# Nanobody replacements on a helical face of the kinase RsbW

The nanobody covered a largely helical surface of the serine/threonine-protein kinase RsbW from Eubacteriales, where glutamates and arginines lay among a tyrosine and several aliphatic side chains. All structures and binding effects here were predicted by computation, and none is an experimental finding.

Target sequence: MLLFKKEIVGANPQMVRGLVREIMECIESWHHLEEEEDYEFRLIINELIVNGIVHGNKCFDDKVLTVIVHALDDNTISICIRDQGGGFNYREIERGIFPCDSFLLLERGRGLKIVQSICDDIKFSKNGSWISVKKSIKS

Starting nanobody: EVQLVESGGGLVQPGRSLTLSCAASGFTISGYDVGWYRQAPGKQRELVAAILGRRIFYADSVKGRFTISRDNAKNSIYLQMNSLRPEDTALYYCAAVDQEDFFIQYWGQGTQVTVSS

Folding the sequences together gives this model.
């Protein structure tokens, strides 16, 4: 079941707070989240969106960021982010070498590694322009 | 006014232990994610350990040797470092990030840990 879909042209970091809030409202209207689950979804979504904006699209104003959120079953959500950039080095990700992003914030400095540690599954396209995350709700 | 102050660094021999402390002032660490980062000379800053909500994360290079903890009553964050190796030599920073707004974050000035014989 589709919970959220949006295509954003020229997405920039100032939009992240609002976009995360929109997505979380759709998820919470579908399924109750306990406090820790709400926090973990916000962290995952924030890191995926920032990765697509900064590392994928390089904040160029003509690039499209696509966000898609599906309920796969009663308790499992898939979050997909697609950008139009050159992606990142997927082979380095497979070796545990995650991109060092330009934001040295706590949750952004190693954001995809943290996402991988919290979610049930993470998949990348061959060139890294598409990321899909699965996470189950335990409540 | 808002500060994170690290302490407990120093020179230690390989195989020994050290405890880093981080005292917060001007805010309460409850409701914050907390973590320890390190930066060796000529290298980028890397995450060592973090308490993110109820989850604890460790870098692969320190897993099993280092333990992060927090004491909200003392407004303090700790890093227990066991079985220290020369490659653990770095400037260690503590950080706190608001769980409700990830853009609100505080960083300490760092405390030096040197592991050599």
């Amino acid at each position: 079941m589709l919970l959220f879909k949006k295509e954003i042209v020229g997405a920039n970091p100032q939009m992240v707070r609002g976009l995360v809030r929109e997505i979380m409202e759709c998820i919470e209207s579908w399924h109750h989240l306990e406090e820790e689950e709400d926090y973990e979804f916000r962290l995952i979504i924030n890191e995926l969106i920032v990765n697509g904006i900064v590392h994928g699209n390089k904040c160029f104003d003509d690039k499209v960021l696509t966000v898609i959120v599906h309920a796969l079953d009663d308790n499992t959500i898939s979050i997909c982010i697609r950008d139009q950039g050159g992606g990142f080095n997927y082979r380095e990700i497979e070796r545990g070498i995650f991109p060092c992003d330009s934001f040295l914030l706590l949750e952004r400095g190693r954001g995809l590694k943290i996402v991988q540690s919290i979610c049930d599954d993470i998949k990348f396209s061959k060139n890294g322009s598409w990321i899909s995350v699965k996470k189950s709700i335990k409540s | 006014e808002v500060q994170l102050v690290e302490s407990g660094g120093g020179l230690v021999q390989p195989g020994r232990s050290l405890t880093l402390s981080c005292a917060a002032s001007g805010f309460t660490i409850s409701g914050y994610d907390v973590g320890w980062y390190r930066q060796a000379p000529g290298k980028q800053r890397e995450l060592v350990a973090a308490i993110l909500g109820r989850r604890i994360f460790y870098a692969d290079s320190v897993k099993g040797r280092f333990t992060i903890s927090r004491d909200n009553a003392k407004n303090s964050i700790y890093l227990q470092m066991n079985s220290l190796r020369p490659e653990d030599t770095a400037l260690y920073y503590c950080a706190a990030v608001d769980q409700e707004d990830f853009f609100i974050q505080y960083w300490g000035q760092g405390t030096q840990v040197t592991v050599s014989s």

Residues are numbered sequentially along each chain, not by an antibody scheme. Each trial made replacements in the best binder so far, called the reference, and was compared with it.

## 1. F102K and F103M

With F102K and F103M in CDR3, the binder underperformed in silico. Its F102 had rested against target Y39, R42, L43 and N46, and its F103 against target R17. The variant could not be placed reliably. A flexible cation may have substituted poorly for the ring at 102, but the two effects were not separated.

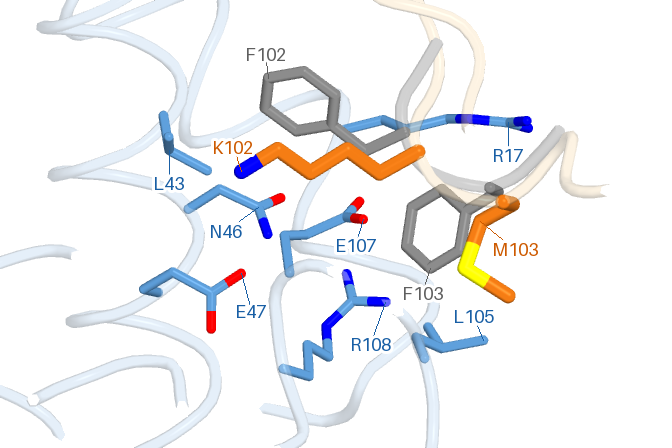
F102K and F103M laid onto the earlier pose near target R17, L43 and N46, with old side chains gray, new ones orange and target residues blue. Each close-up shows one of several predicted models, with close polar atoms joined by dashes; only those that persist from model to model count as bonds in the text.

## 2. R55L and Q99D

R55L in CDR2 and Q99D in CDR3 gave a poorer predicted binder, with an uncertain pose. Binder R55 had formed a salt bridge with target E40, while Q99 had lain against target Y39. Leucine cannot pair with a glutamate, although either replacement could have caused the decline.

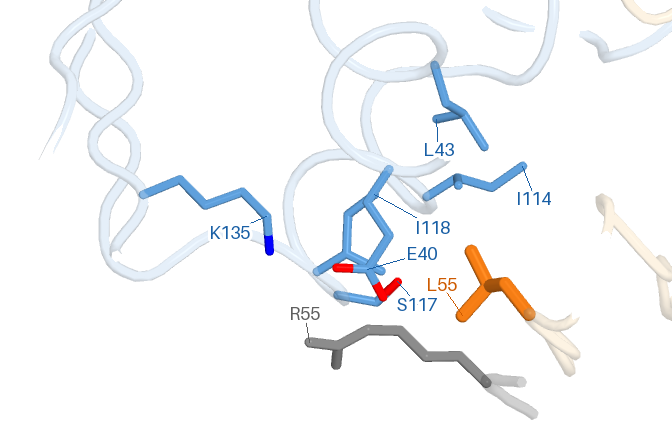
R55L beside target E40, I118 and K135.

## 3. R54K

The CDR2 replacement R54K left predicted binding about the same and was not kept. Lysine still leaned on target E36, though a backbone hydrogen bond to that residue disappeared. Either long, positive side chain seemed to suit this acidic neighbor.

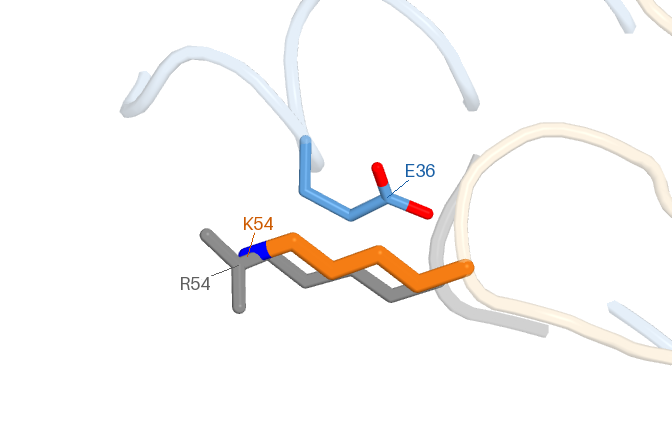
R54K next to target E36.

## 4. L52Y and D101N

Together, L52Y in CDR2 and D101N in CDR3 roughly matched the reference in silico. The pose shifted, and the tyrosine reached target L43 as well as I114. Binder position 101 exchanged its salt bridge with target R17 for a backbone hydrogen bond to target N46. Gains and losses may have cancelled, and the starting design remained the reference.

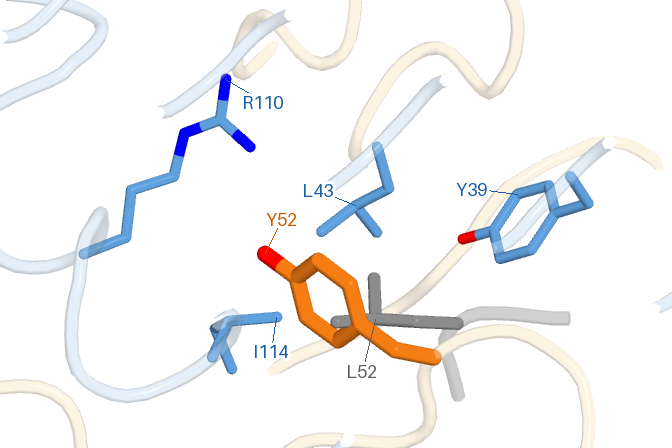
L52Y among target Y39, L43, R110 and I114.

## 5. D33M, V97L, F102R and F103T

A variant combining D33M in CDR1 with V97L, F102R and F103T in CDR3 was predicted to bind worse. It gave up the aspartate that had hydrogen-bonded to target Y39, along with both CDR3 phenylalanine rings; binder V97 had made no consistent contact. No dependable pose emerged, and no single replacement could be blamed.

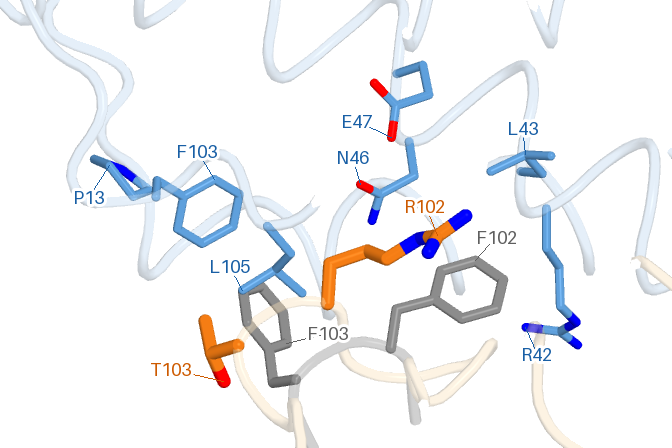
F102R and F103T near target P13, R42, L43 and N46.

## 6. E100R

The CDR3 charge reversal E100R outperformed the starting design in silico and became the reference. Binder E100 had formed a salt bridge with target R42, which the new arginine only grazed, so the local contacts did not explain the gain. Elsewhere, binder D33 and L52 picked up target L105, and R55 no longer sat near the like-charged target K135. The benefit may have been indirect.

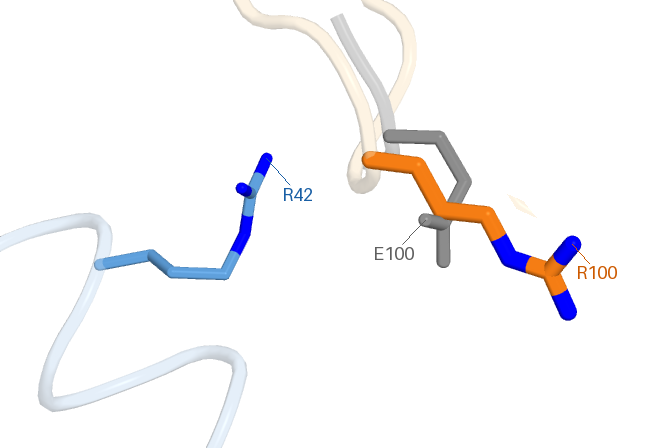
E100R beside target R42.

## 7. D101Y and F103L

Introducing D101Y and F103L into CDR3 made a far poorer predicted binder. The binder's D101 had paired with target R17, and its F103 had touched target V16, R17 and the target's own F103. Altering both neighbors of R17 at once may have unsettled the loop, but the new pose was too uncertain to tell.

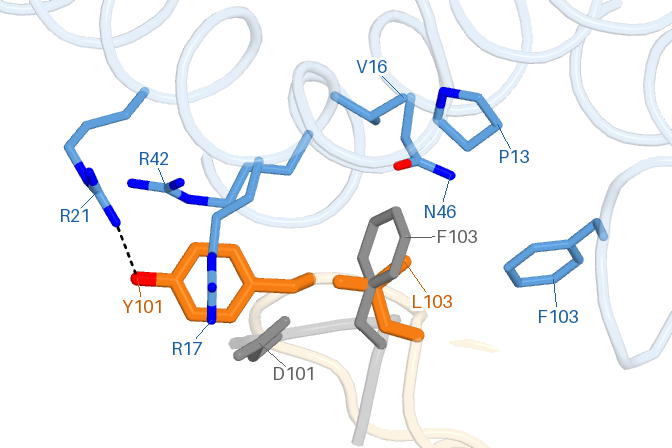
D101Y and F103L near target P13, V16, R17 and R42.

## 8. R55M, V97F, R100A and D101F

R55M in CDR2, with V97F, R100A and D101F in CDR3, underperformed by a wide margin in silico. Nonpolar groups replaced the salt-bridge partners of target E40 and R17, and a bulky ring replaced the valine against target L105. Lost charge pairing was a plausible cause, though there was no reliable structure to support it.

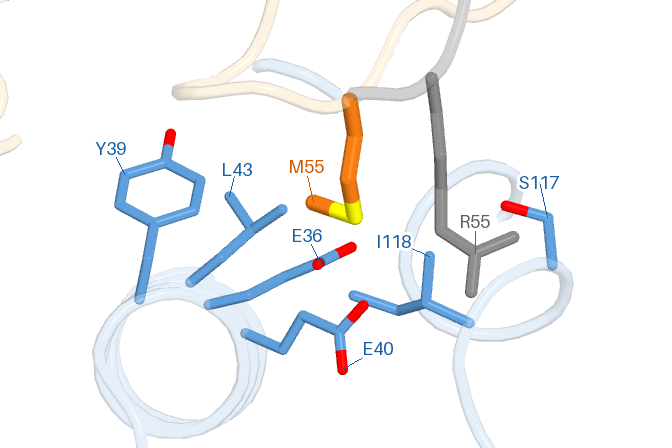
R55M among target E36, E40, L43 and I118.

## 9. G53R, R54K, I56T and V97T

The binder carrying G53R, R54K and I56T in CDR2 and V97T in CDR3 was predicted to bind better, and all four were carried forward. Where G53 had only brushed target Y39, R53 lay against target E35 and Y39 and formed salt bridges with E35 and E36. Binder K54 stayed against E36 without the salt bridge R54 had made, and T56 had no lasting contact.

As the pose shifted, binder T97 moved from target L105 to R110, binder D33 paired with that arginine, and framework L47 met target I114. The new positive charge at the acidic patch was an appealing explanation, but G53R was not tested alone.

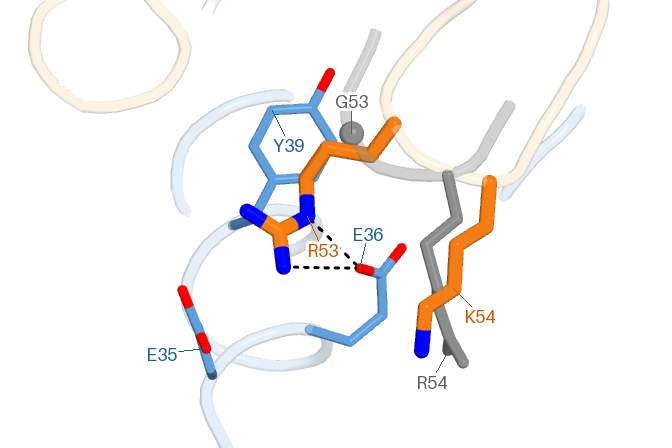
G53R and R54K facing target E35, E36 and Y39.

## 10. R55I

On its own, R55I in CDR2 underperformed in silico. Arginine had paired with target E40 and rested on I118, whereas isoleucine only skimmed target I114 and I118. The binder shifted, losing the contacts of its D33 with target R110 and its L47 with target I114. In line with trials 2 and 8, this position appeared to need reach and positive charge.

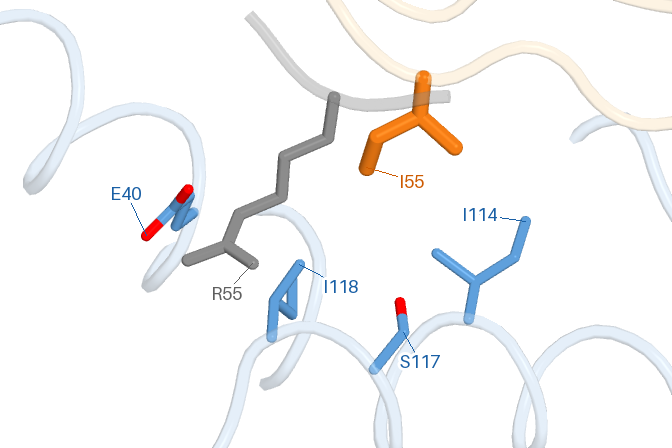
R55I near target E40, I114, S117 and I118.

## 11. F57I and F102H

F57I in CDR2 and F102H in CDR3 produced a better predicted binder, which became the reference. In a shifted pose, binder position 57 kept target I114 and traded K113 for S117. H102 preserved the phenylalanine's packing while adding hydrogen bonds to target R110 and to the backbone of target Y39 and L43. A ring with polar nitrogens plausibly suited this partly polar site, although the gain belonged to the pair.

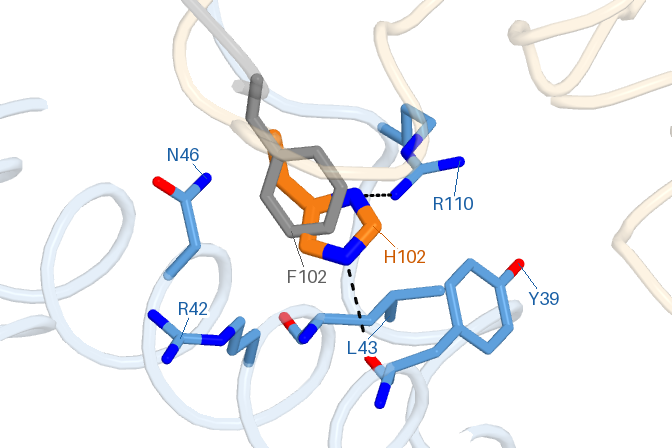
F102H among target Y39, R42, L43, N46 and R110.

## 12. I104V

Shortening a CDR3 side chain with I104V made no clear difference to predicted binding, and the reference stood. Both residues made only glancing contact with target R17. A new backbone hydrogen bond from binder F103 to target N46 brought no evident benefit.

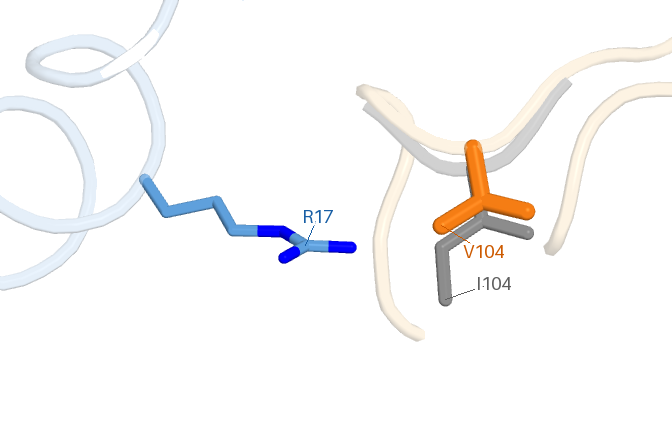
I104V beside target R17.

## 13. D33M

With D33M alone in CDR1, the nanobody was predicted to bind far worse. Binder D33 had packed against and hydrogen-bonded to target Y39 while forming a salt bridge with target R110. Methionine lacks the carboxylate behind those polar contacts, which may be why the variant had no well-defined pose.

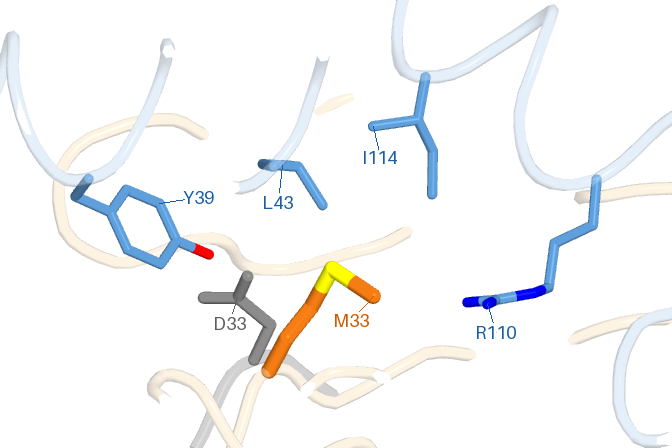
D33M near target Y39, L43, R110 and I114.

## 14. K54R

The CDR2 reversion K54R performed on a par with the reference in silico, so lysine stayed. Arginine restored a salt bridge with target E36, yet, as in trial 3, the choice between the two cations seemed to matter little.

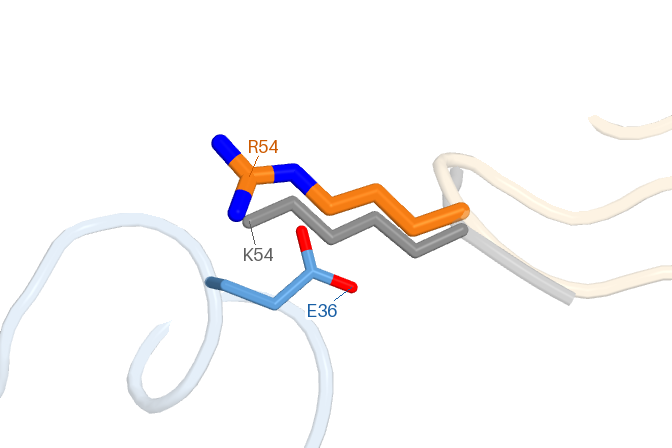
K54R next to target E36.

## 15. I57W

Predicted binding was essentially unchanged by I57W in CDR2, and it was not adopted. Tryptophan lay against target K113 in place of I114 and S117. This position apparently accepted hydrophobic groups of quite different sizes by changing partners.

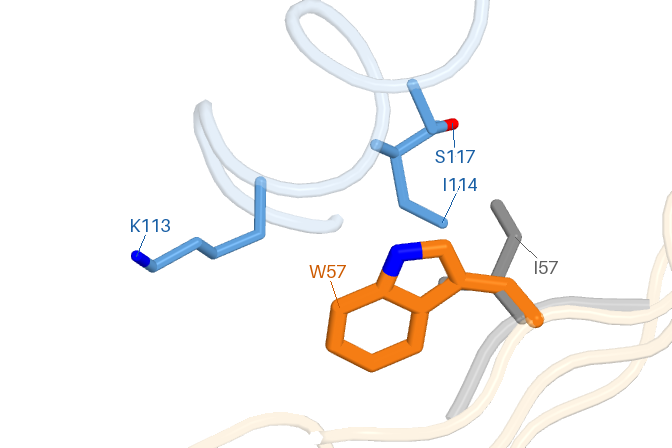
I57W alongside target K113, I114 and S117.

## 16. D101P

D101P in CDR3 yielded a much poorer predicted binder. The salt bridge with target R17 vanished, proline scarcely reached target R42, and binder H102 lost its packing against target Y39 and R42. Because trial 4 had given up the same bridge without a net penalty, proline's constrained backbone probably added to the damage by distorting the loop.

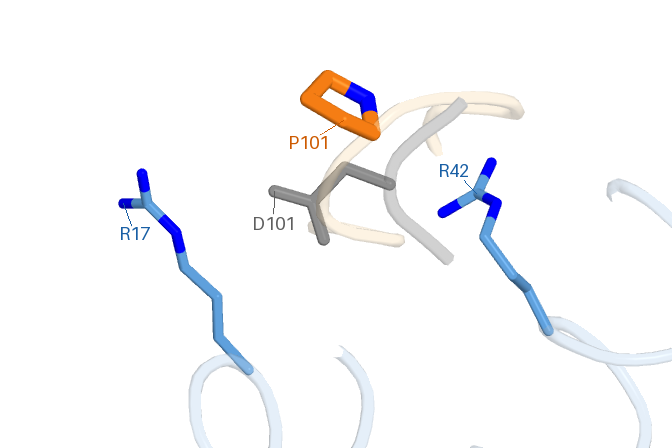
D101P with target R17 and R42.

## 17. F103M

Made singly, F103M in CDR3 outperformed the reference in silico and was kept. Methionine retained target V16 and R17 and exchanged P13 and R108 for N46 and V50, suggesting that a flexible chain fitted between the helices better than a rigid ring. This also cast suspicion on F102K in trial 1, although the background had changed.

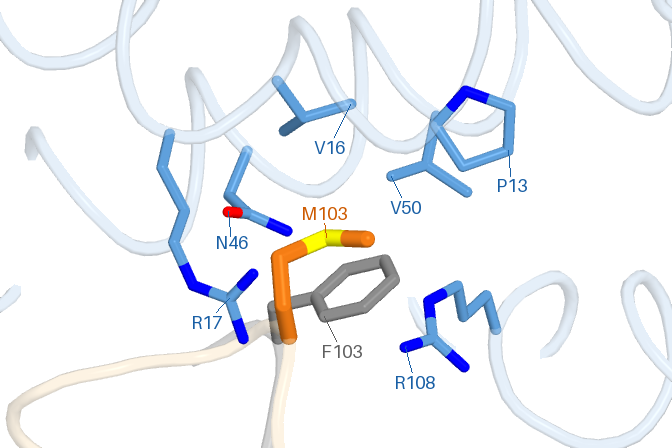
F103M among target P13, V16, R17, N46, V50 and R108.

## The resulting design and what the predictions favored

The best design carried G53R, R54K, I56T, F57I, V97T, E100R, F102H and F103M. It was predicted to bind far better than the start, with a confidently modelled interface.

Final sequence: EVQLVESGGGLVQPGRSLTLSCAASGFTISGYDVGWYRQAPGKQRELVAAILRKRTIYADSVKGRFTISRDNAKNSIYLQMNSLRPEDTALYYCAATDQRDHMIQYWGQGTQVTVSS

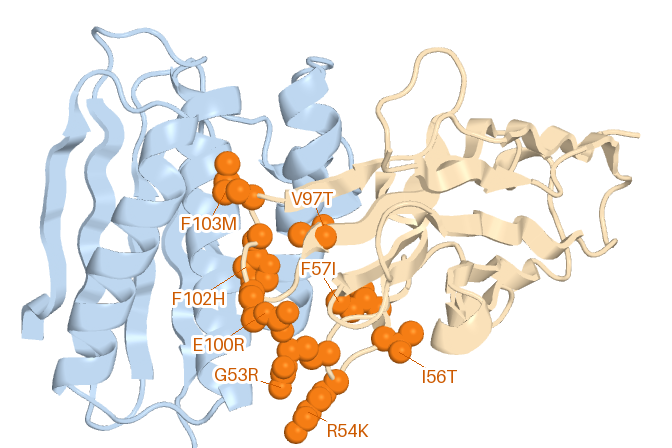
The whole final complex, with the target pale blue, the binder pale orange and side chains that differ from the start as orange spheres.

In CDR2, the predictions favored long, positive side chains at binder positions 53 to 55, facing target E35, E36 and E40. Arginine suited 53 and 55, while lysine or arginine served at 54. Hydrophobic residues at binder positions 47, 52 and 57 covered the patch around target I114, and aspartate was favored at CDR1 position 33, against target Y39.

In CDR3, they favored aspartate at 101 opposite target R17, a ring such as histidine at 102 among target Y39, R42, L43 and N46, and methionine at 103 reaching target V16 and V50. Arginine did better than glutamate at 100, for unclear reasons. The predictions argued against nonpolar replacements at binder positions 33 and 55, proline at 101 and, less certainly because they came only in combinations, aromatic residues at 101 and lysine or arginine at 102.